Fitting an antibody to a surface of strands and acidic loops

How do you bind a surface that is greasy in one place and charged right next door? At this site, beta strands display aromatic and aliphatic side chains, while the neighboring loops carry glutamate, aspartate and lysine. A binder has to cover the nonpolar groups without stranding the polar ones away from water. The target is a protein kinase domain-containing protein, possibly just one domain of it, and the binder is an antibody Fv.

Target sequence: MINHGKVRSTEKPENILIDEKSVWVHTNIEPICETIDEHEFNGYEYDMIQYDKDEYIKYITENQNQQITDVQLALVEIYESMGV

Starting design: VH: QVQLQESGPGLVAPSQSLSITCTVSGFSLTNYSVNWVRQPPGKGLEWLGMIYWDDKKSYNSALKSRLSISKDNSKSQVFLKMNSLHTDDTARYYCARYQQPQRNYWGQGTTVTVSS VL: DIVLTQSPASLSASVGETVTITCRASGNIYGNLAWYQQKQGKSPQLLVYYASILVDGVPSRFSGSGSGTQYSLKINSLQPDDFGSYYCQHTFSKYTFGGGTKLEIK

Modelled complex:
Amino acid sequence: MINHGKVRSTEKPENILIDEKSVWVHTNIEPICETIDEHEFNGYEYDMIQYDKDEYIKYITENQNQQITDVQLALVEIYESMGV
Amino acid sequence: QVQLQESGPGLVAPSQSLSITCTVSGFSLTNYSVNWVRQPPGKGLEWLGMIYWDDKKSYNSALKSRLSISKDNSKSQVFLKMNSLHTDDTARYYCARYQQPQRNYWGQGTTVTVSS
Amino acid sequence: DIVLTQSPASLSASVGETVTITCRASGNIYGNLAWYQQKQGKSPQLLVYYASILVDGVPSRFSGSGSGTQYSLKINSLQPDDFGSYYCQHTFSKYTFGGGTKLEIK
């Protein structure tokens, strides 16, 4: 995983871009227009993280496993509240 | 699949105007900007200008008085017009889309020769 | 317009050598610099974006660096396929190109 930090482009990036070897994740996408010293930048600024495909699968899998765990804990609490 | 293809006149006389059409496919011109770049034979790349997705335009200052860029979103076409041609305007003309972070898409280019 | 001064204009090197190409901007471009490779008779190909971000599929022997007005492209362990022309371009304002560097293999 490589965190490129804040980057800029003239085109709006896709939130998730699946490439040849990488999955690129773009977040906090904001339009930006800056004029400095008579020069204008008109585009987007955002955070960018580059994953290998194996890393991205692991990341998604871990997030899904946490959601499953949260549901399982909620079911236990519901069952116990019913006084069986 | 993203593609860009330039179509131009080939041979043009000095003092006349150049018109080149860039036909795009695989993306909408309402979402992406298109750039024009030329390369004279044996020389480097020269950025001419661009048209943004929202119709704003930006031009190379040295050429701005002779350039006009426009588009037709419904026909997926971008147009370059250059007036008052000189023999120095002989070049291969490209249209290109710049996609962040990792891809540019370029047309094959079309050669324009300015000769009497 | 911001002018990019690229150096050297031409360079001869042997396979296996390390080469560095520089690009100097006449004003701050805040990391908005791209590097292209162009083979004879073909369209330019993007190698590096935002000064240092390598395009997917480009060999890791290529690297970009720099900030402000000073940028460079480094090619380690030069391969026969690496010869051609190299251009920097800024995407800060009026996306001008550097003058180019011809890399020739000895």

All the structures and binding changes here are computed, not measured in the lab. Numbering runs sequentially along each chain. Binder residues carry the label VH or VL, and unlabeled residues belong to the target.

In the starting model, CDR-H3 lies against the target's L17, W24 and M48, and CDR-L2 reaches V7, R8 and the turn from D19 to S22. CDR-L1 and CDR-L3 meet a patch formed by I36, H39 and F41. This design is our current lead, and each mutant is built on whichever design holds that place at the time.

We begin in CDR-L3 with VL F92W/S93Q. It seems from the prediction that this mutant binds less strongly than the current lead. VL F92 normally rests on I36, H39 and F41, with VL S93 against H39. With both side chains enlarged, the model cannot place the antibody reliably. Crowding is plausible, but we have no trustworthy contacts to check, and we keep neither mutation.

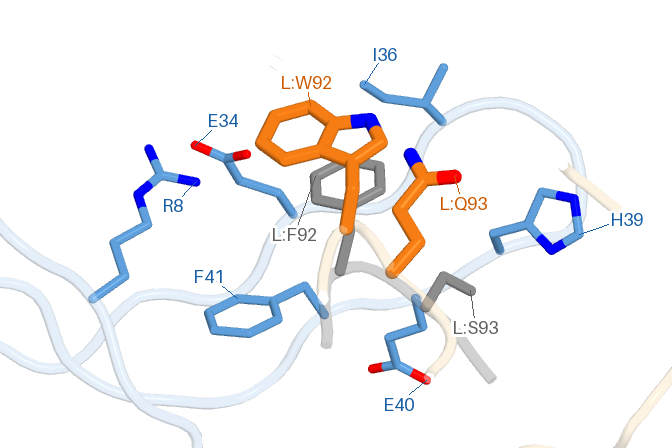
VL F92W/S93Q near target I36, H39 and F41, with old side chains in gray, new ones in orange and target residues in blue. Each close-up shows one of several predicted models, with close polar atoms joined by dashes; the text counts only contacts that most of the models share.

The VH Q99G/VL Y30L pair enhances predicted affinity for the target. In CDR-H3, glycine only grazes E11, as the glutamine did. In CDR-L1, leucine takes over the tyrosine's contact with I36, a natural pairing of aliphatic groups. Elsewhere, VL N32 now meets F41 and VL I53 meets V7. Perhaps smaller side chains let the surfaces settle together, though we cannot divide the credit. This mutant becomes the current lead.

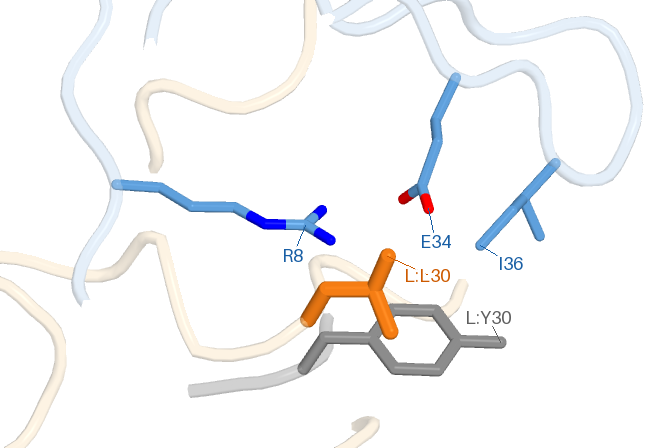
VL Y30L beside target R8, E34 and I36.

Now take VL S93I, where the bottom line is much poorer predicted binding. In the current lead, this CDR-L3 serine just brushes H39 and E40, and with isoleucine no dependable complex emerges. A branched, nonpolar group may fit badly beside those polar residues, or it may disturb the loop. Both replacements tried here are larger than serine, which suggests limited room. The serine stays.

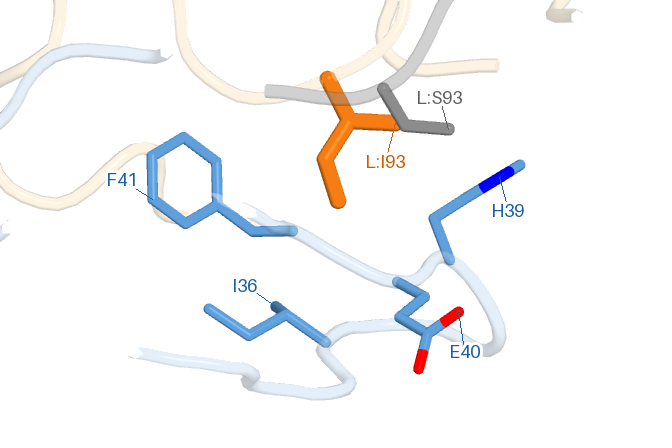
VL S93I with target I36, H39, E40 and F41.

Next we evaluate VH Q102P, which is predicted to bind more strongly than the current lead. The glutamine in CDR-H3 lies against L17 and W24, whereas the proline engages only W24, so extra contact does not explain the gain. Proline does offer a nonpolar ring to the tryptophan, and it restricts the backbone, possibly holding the loop in a useful shape. We carry it forward.

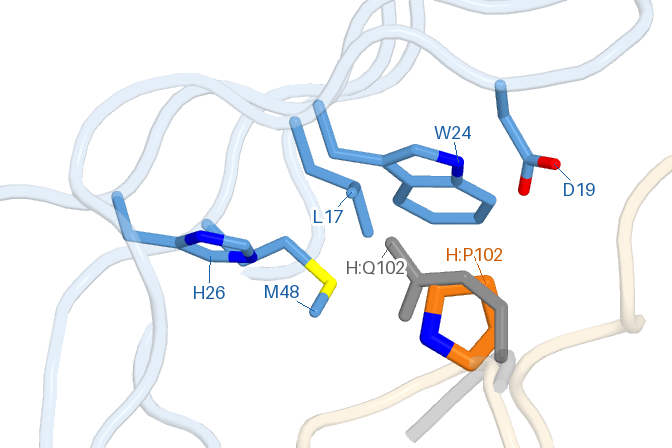
VH Q102P among target L17, W24 and M48.

Versus the current lead, VL N32S/K94G binds about equally well in the model. Shortening VL N32 in CDR-L1 loosens its contact with F41, while position 94 in CDR-L3 has no lasting contact as either lysine or glycine. CDR-H3 rearranges a little, with VH Q100 taking over S9 and VH P101 moving onto W24. These shifts may offset one another, and the lead is unchanged.

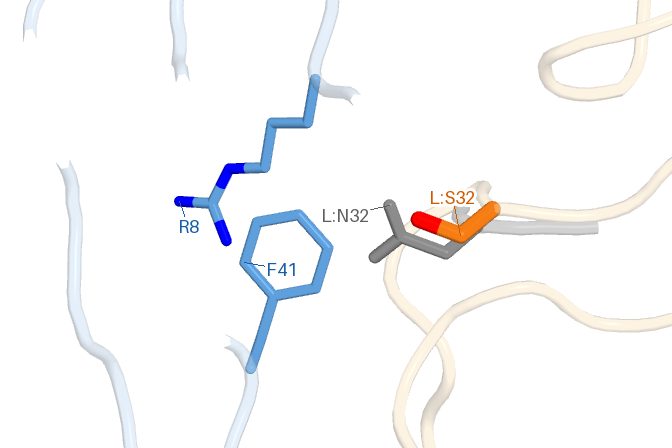
VL N32S near target R8 and F41.

It appears that VL Y49F/Y95H binds more strongly than the current lead, as modelled. VL Y49, a framework residue just before CDR-L2, hardly reaches V7, but the phenylalanine settles onto W24 and M48. Removing the hydroxyl plausibly suits the ring to that nonpolar patch. In CDR-L3, histidine skims T10 just as tyrosine did.

Look also at CDR-H3, where the backbone of VH G99 gains a hydrogen bond to T10, and VH Q100 lies against K12 and hydrogen bonds to its backbone. VL I53 gives up V7 and M48. The contacts point toward the phenylalanine, but neither mutation is tested alone. Both enter the current lead.

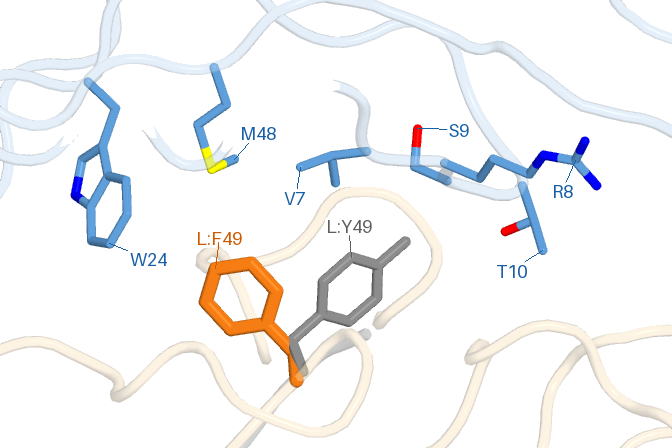
VL Y49F with target V7, W24 and M48.

The VH G99P substitution reduces predicted affinity. By now the glycine makes main-chain hydrogen bonds with T10 and E11, and proline loses steady contact with the target altogether. It has no backbone NH to donate and cannot adopt many of glycine's conformations, either of which could explain this. VH Q100 also slips off K12, VH P102 off L17 and VL F49 off W24, despite some new packing by VH R103 and VL I53. We keep the glycine.

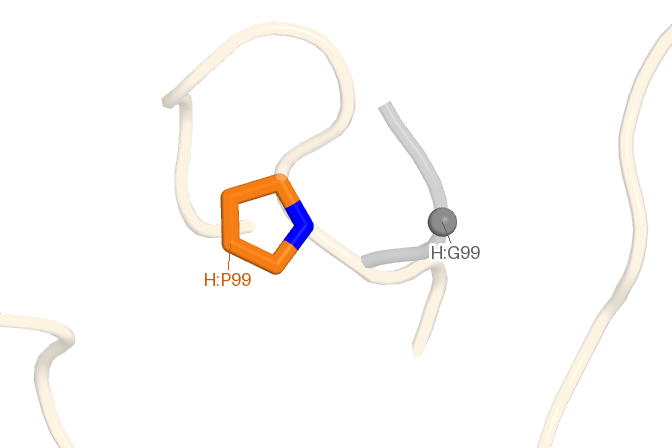
VH G99P, with the previous binder laid onto the new pose and no target residue close enough to be drawn.

For VL Y50V/D56N, both in CDR-L2, the upshot is far poorer predicted binding. Valine keeps the tyrosine's contact with V7 but loses R8. VL D56 sits close to the like-charged D19, so you might expect a neutral amide to help, and asparagine does hydrogen bond to D19. However, it gives up the aspartate's hydrogen bonds to the backbone of E20, K21 and S22 and to the S22 side chain. That network may outweigh the repulsion, although the valine could also be responsible. Neither is kept.

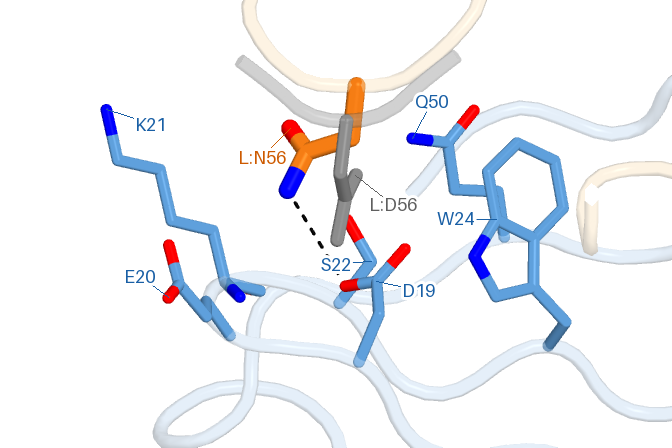
VL D56N at target D19, E20, K21 and S22.

We then evaluate VH Y32F, and its computed binding is about as strong as the current lead's. This CDR-H1 tyrosine only brushes E11 and E14, and phenylalanine still brushes E11. The hydroxyl apparently contributes little at this edge of the interface, and we stay with tyrosine.

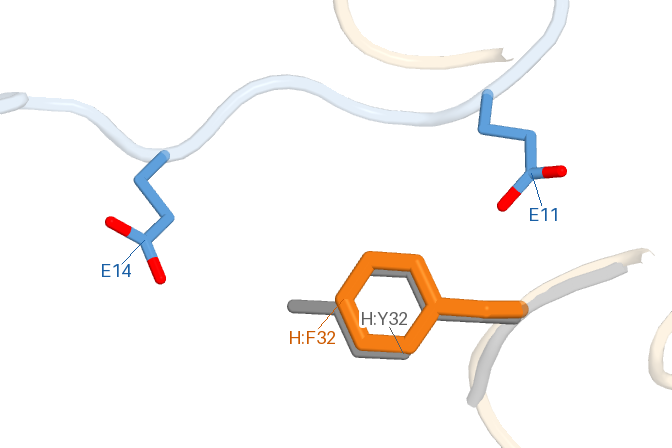
VH Y32F near target E11 and E14.

Against the current lead, VH N31Q/VL I53E is predicted to bind much worse. In CDR-H1, either amide makes only glancing contact with E11. In CDR-L2, isoleucine covers H4 and W24, while glutamate hydrogen bonds to H4 but leaves W24. VH Q100 loses its packing on K12 too. The likelier culprit is a carboxylate replacing hydrocarbon beside the tryptophan, though the pair cannot prove it. We drop both.

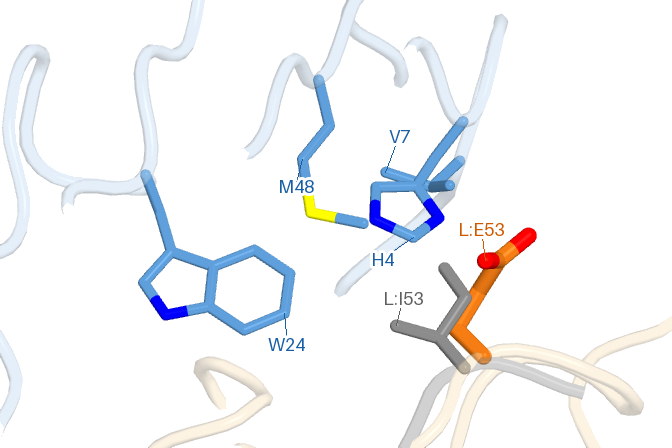
VL I53E beside target H4, V7, W24 and M48.

It seems that VH P101L/VL L30E binds about as strongly as the current lead in the prediction. Leucine extends the CDR-H3 proline's contact with S9 to include E11 and P13. The CDR-L1 glutamate still lies on I36 and forms a salt bridge with R8, but it also approaches the acidic E34. Meanwhile, VH G99 loses its backbone bond to E11, and VH Q100 lets go of K12. Gains and losses appear to cancel, so the lead stands.

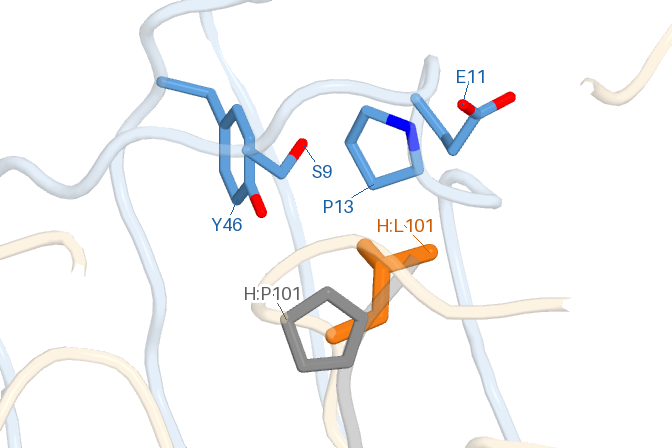
VH P101L with target S9, E11, P13 and Y46.

The VL F49K/Y50F pair sharply reduces predicted affinity. Lysine abandons the phenylalanine's place on W24 and M48 and finds no stable partner. Next door, the new phenylalanine keeps V7 and R8 and adds S9 and M48, yet VH G99 loses its hydrogen bonds with T10 and E11. A charged side chain probably suits this nonpolar patch poorly, although losing the hydroxyl at VL 50 may matter too. Neither mutation goes forward.

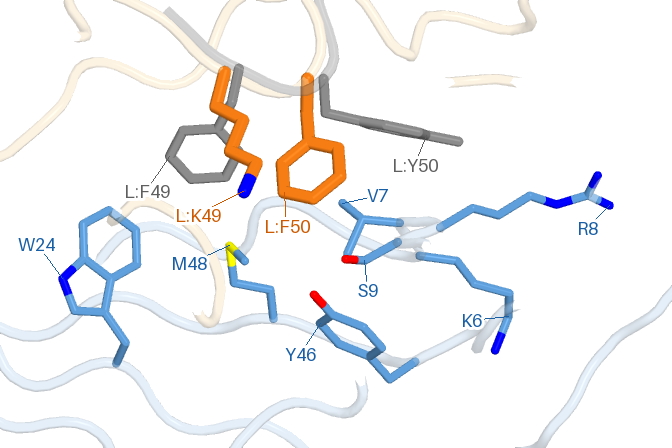
VL F49K/Y50F near target V7, R8, S9, W24 and M48.

With VH N31S/G99P, the bottom line is poorer predicted binding. Serine, like asparagine, scarcely reaches E11. Proline again removes the backbone bonds to T10 and E11, and VL F49 slides from W24 and M48 to V7 and S9. Since proline alone also lowers predicted binding, it is probably enough to explain this result. The lead stays as it is.

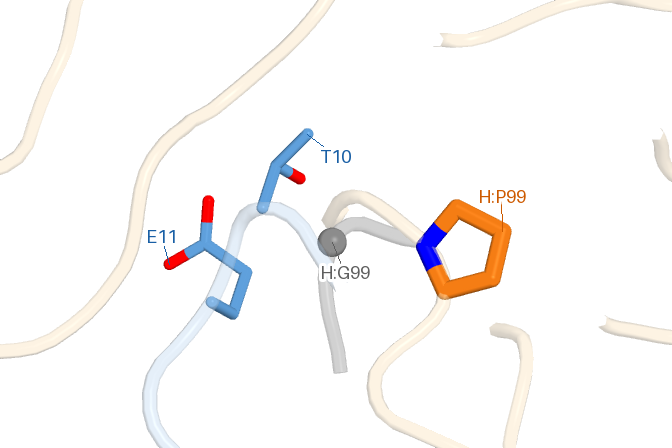
VH G99P beside target T10 and E11.

Consider VL F49V/D56W, which is predicted to bind far more weakly than the current lead. The model finds no convincing arrangement, so we can reason only from what is removed: the aromatic ring on W24 and M48, and the carboxylate bonded to the E20 to S22 turn. Valine may be too short for the first job, and tryptophan cannot accept hydrogen bonds as aspartate does. We keep neither.

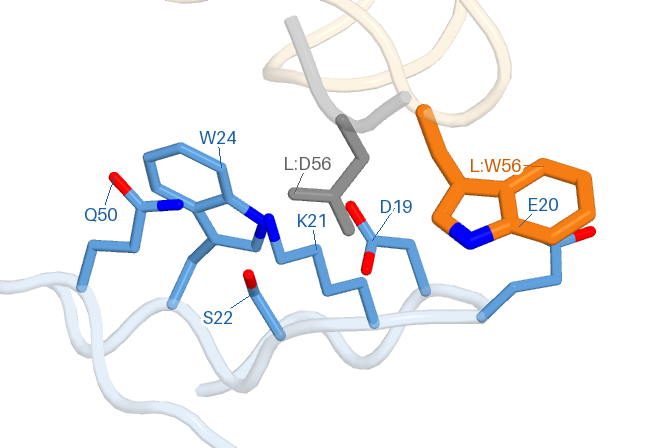
VL D56W near target D19, E20, K21 and S22.

Versus the current lead, VH S58R binds about equally well by prediction. This CDR-H2 position makes no persistent contact as either serine or arginine. A positive charge seems to offer little without a partner, even on an acidic target, and the serine remains.

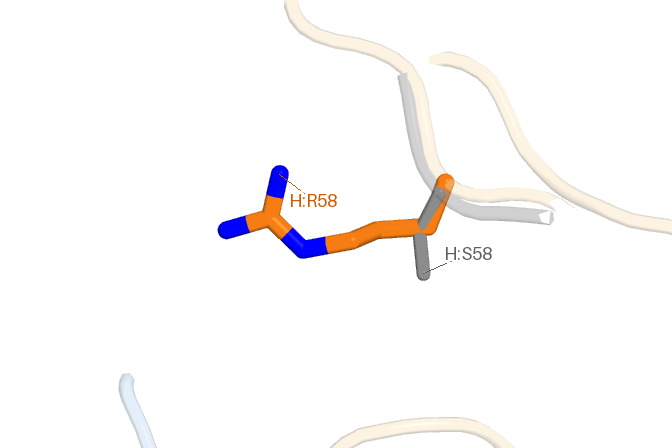
VH S58R, with no target residue close enough to be drawn.

The best design overall therefore carries VH Q99G/Q102P and VL Y30L/Y49F/Y95H. It is predicted to bind far better than the starting design, and its interface is modelled with confidence.

Final design: VH: QVQLQESGPGLVAPSQSLSITCTVSGFSLTNYSVNWVRQPPGKGLEWLGMIYWDDKKSYNSALKSRLSISKDNSKSQVFLKMNSLHTDDTARYYCARYGQPPRNYWGQGTTVTVSS VL: DIVLTQSPASLSASVGETVTITCRASGNILGNLAWYQQKQGKSPQLLVFYASILVDGVPSRFSGSGSGTQYSLKINSLQPDDFGSYYCQHTFSKHTFGGGTKLEIK

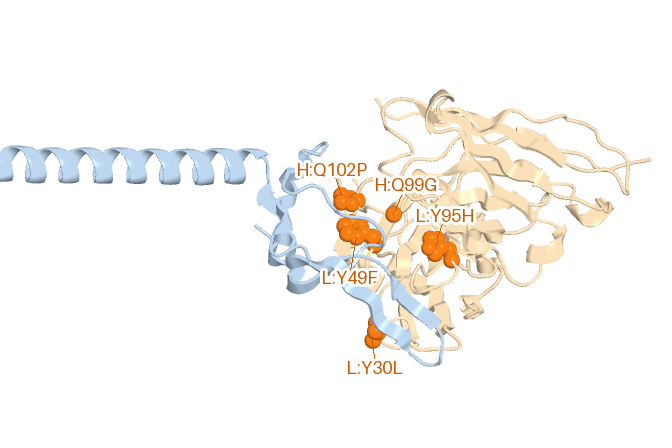
The whole final complex, with the target in pale blue, the binder in pale orange and side chains that differ from the start as orange spheres.

So what does this target want? Around W24, the predictions favor nonpolar cover: proline at VH 102 against L17 and W24, phenylalanine at VL 49 against W24 and M48, and isoleucine at VL 53 against H4 and W24. At the loops they favor hydrogen bonds to the target's backbone, from glycine at VH 99 to T10 and E11, glutamine at VH 100 to K12, and aspartate at VL 56 to the E20 to S22 turn. The favored design also keeps VL Y50 on V7 and R8, and covers the I36 patch with VL L30 and VL F92, beside a small serine at VL 93.

The predictions argue most directly against proline at VH 99 and isoleucine at VL 93. From paired mutations, and so less certainly, they also argue against charge at VL 49 or VL 53 and against giving up the aspartate at VL 56. Peripheral positions such as VH 32 and VH 58 tolerate the changes tried, but offer no predicted gain.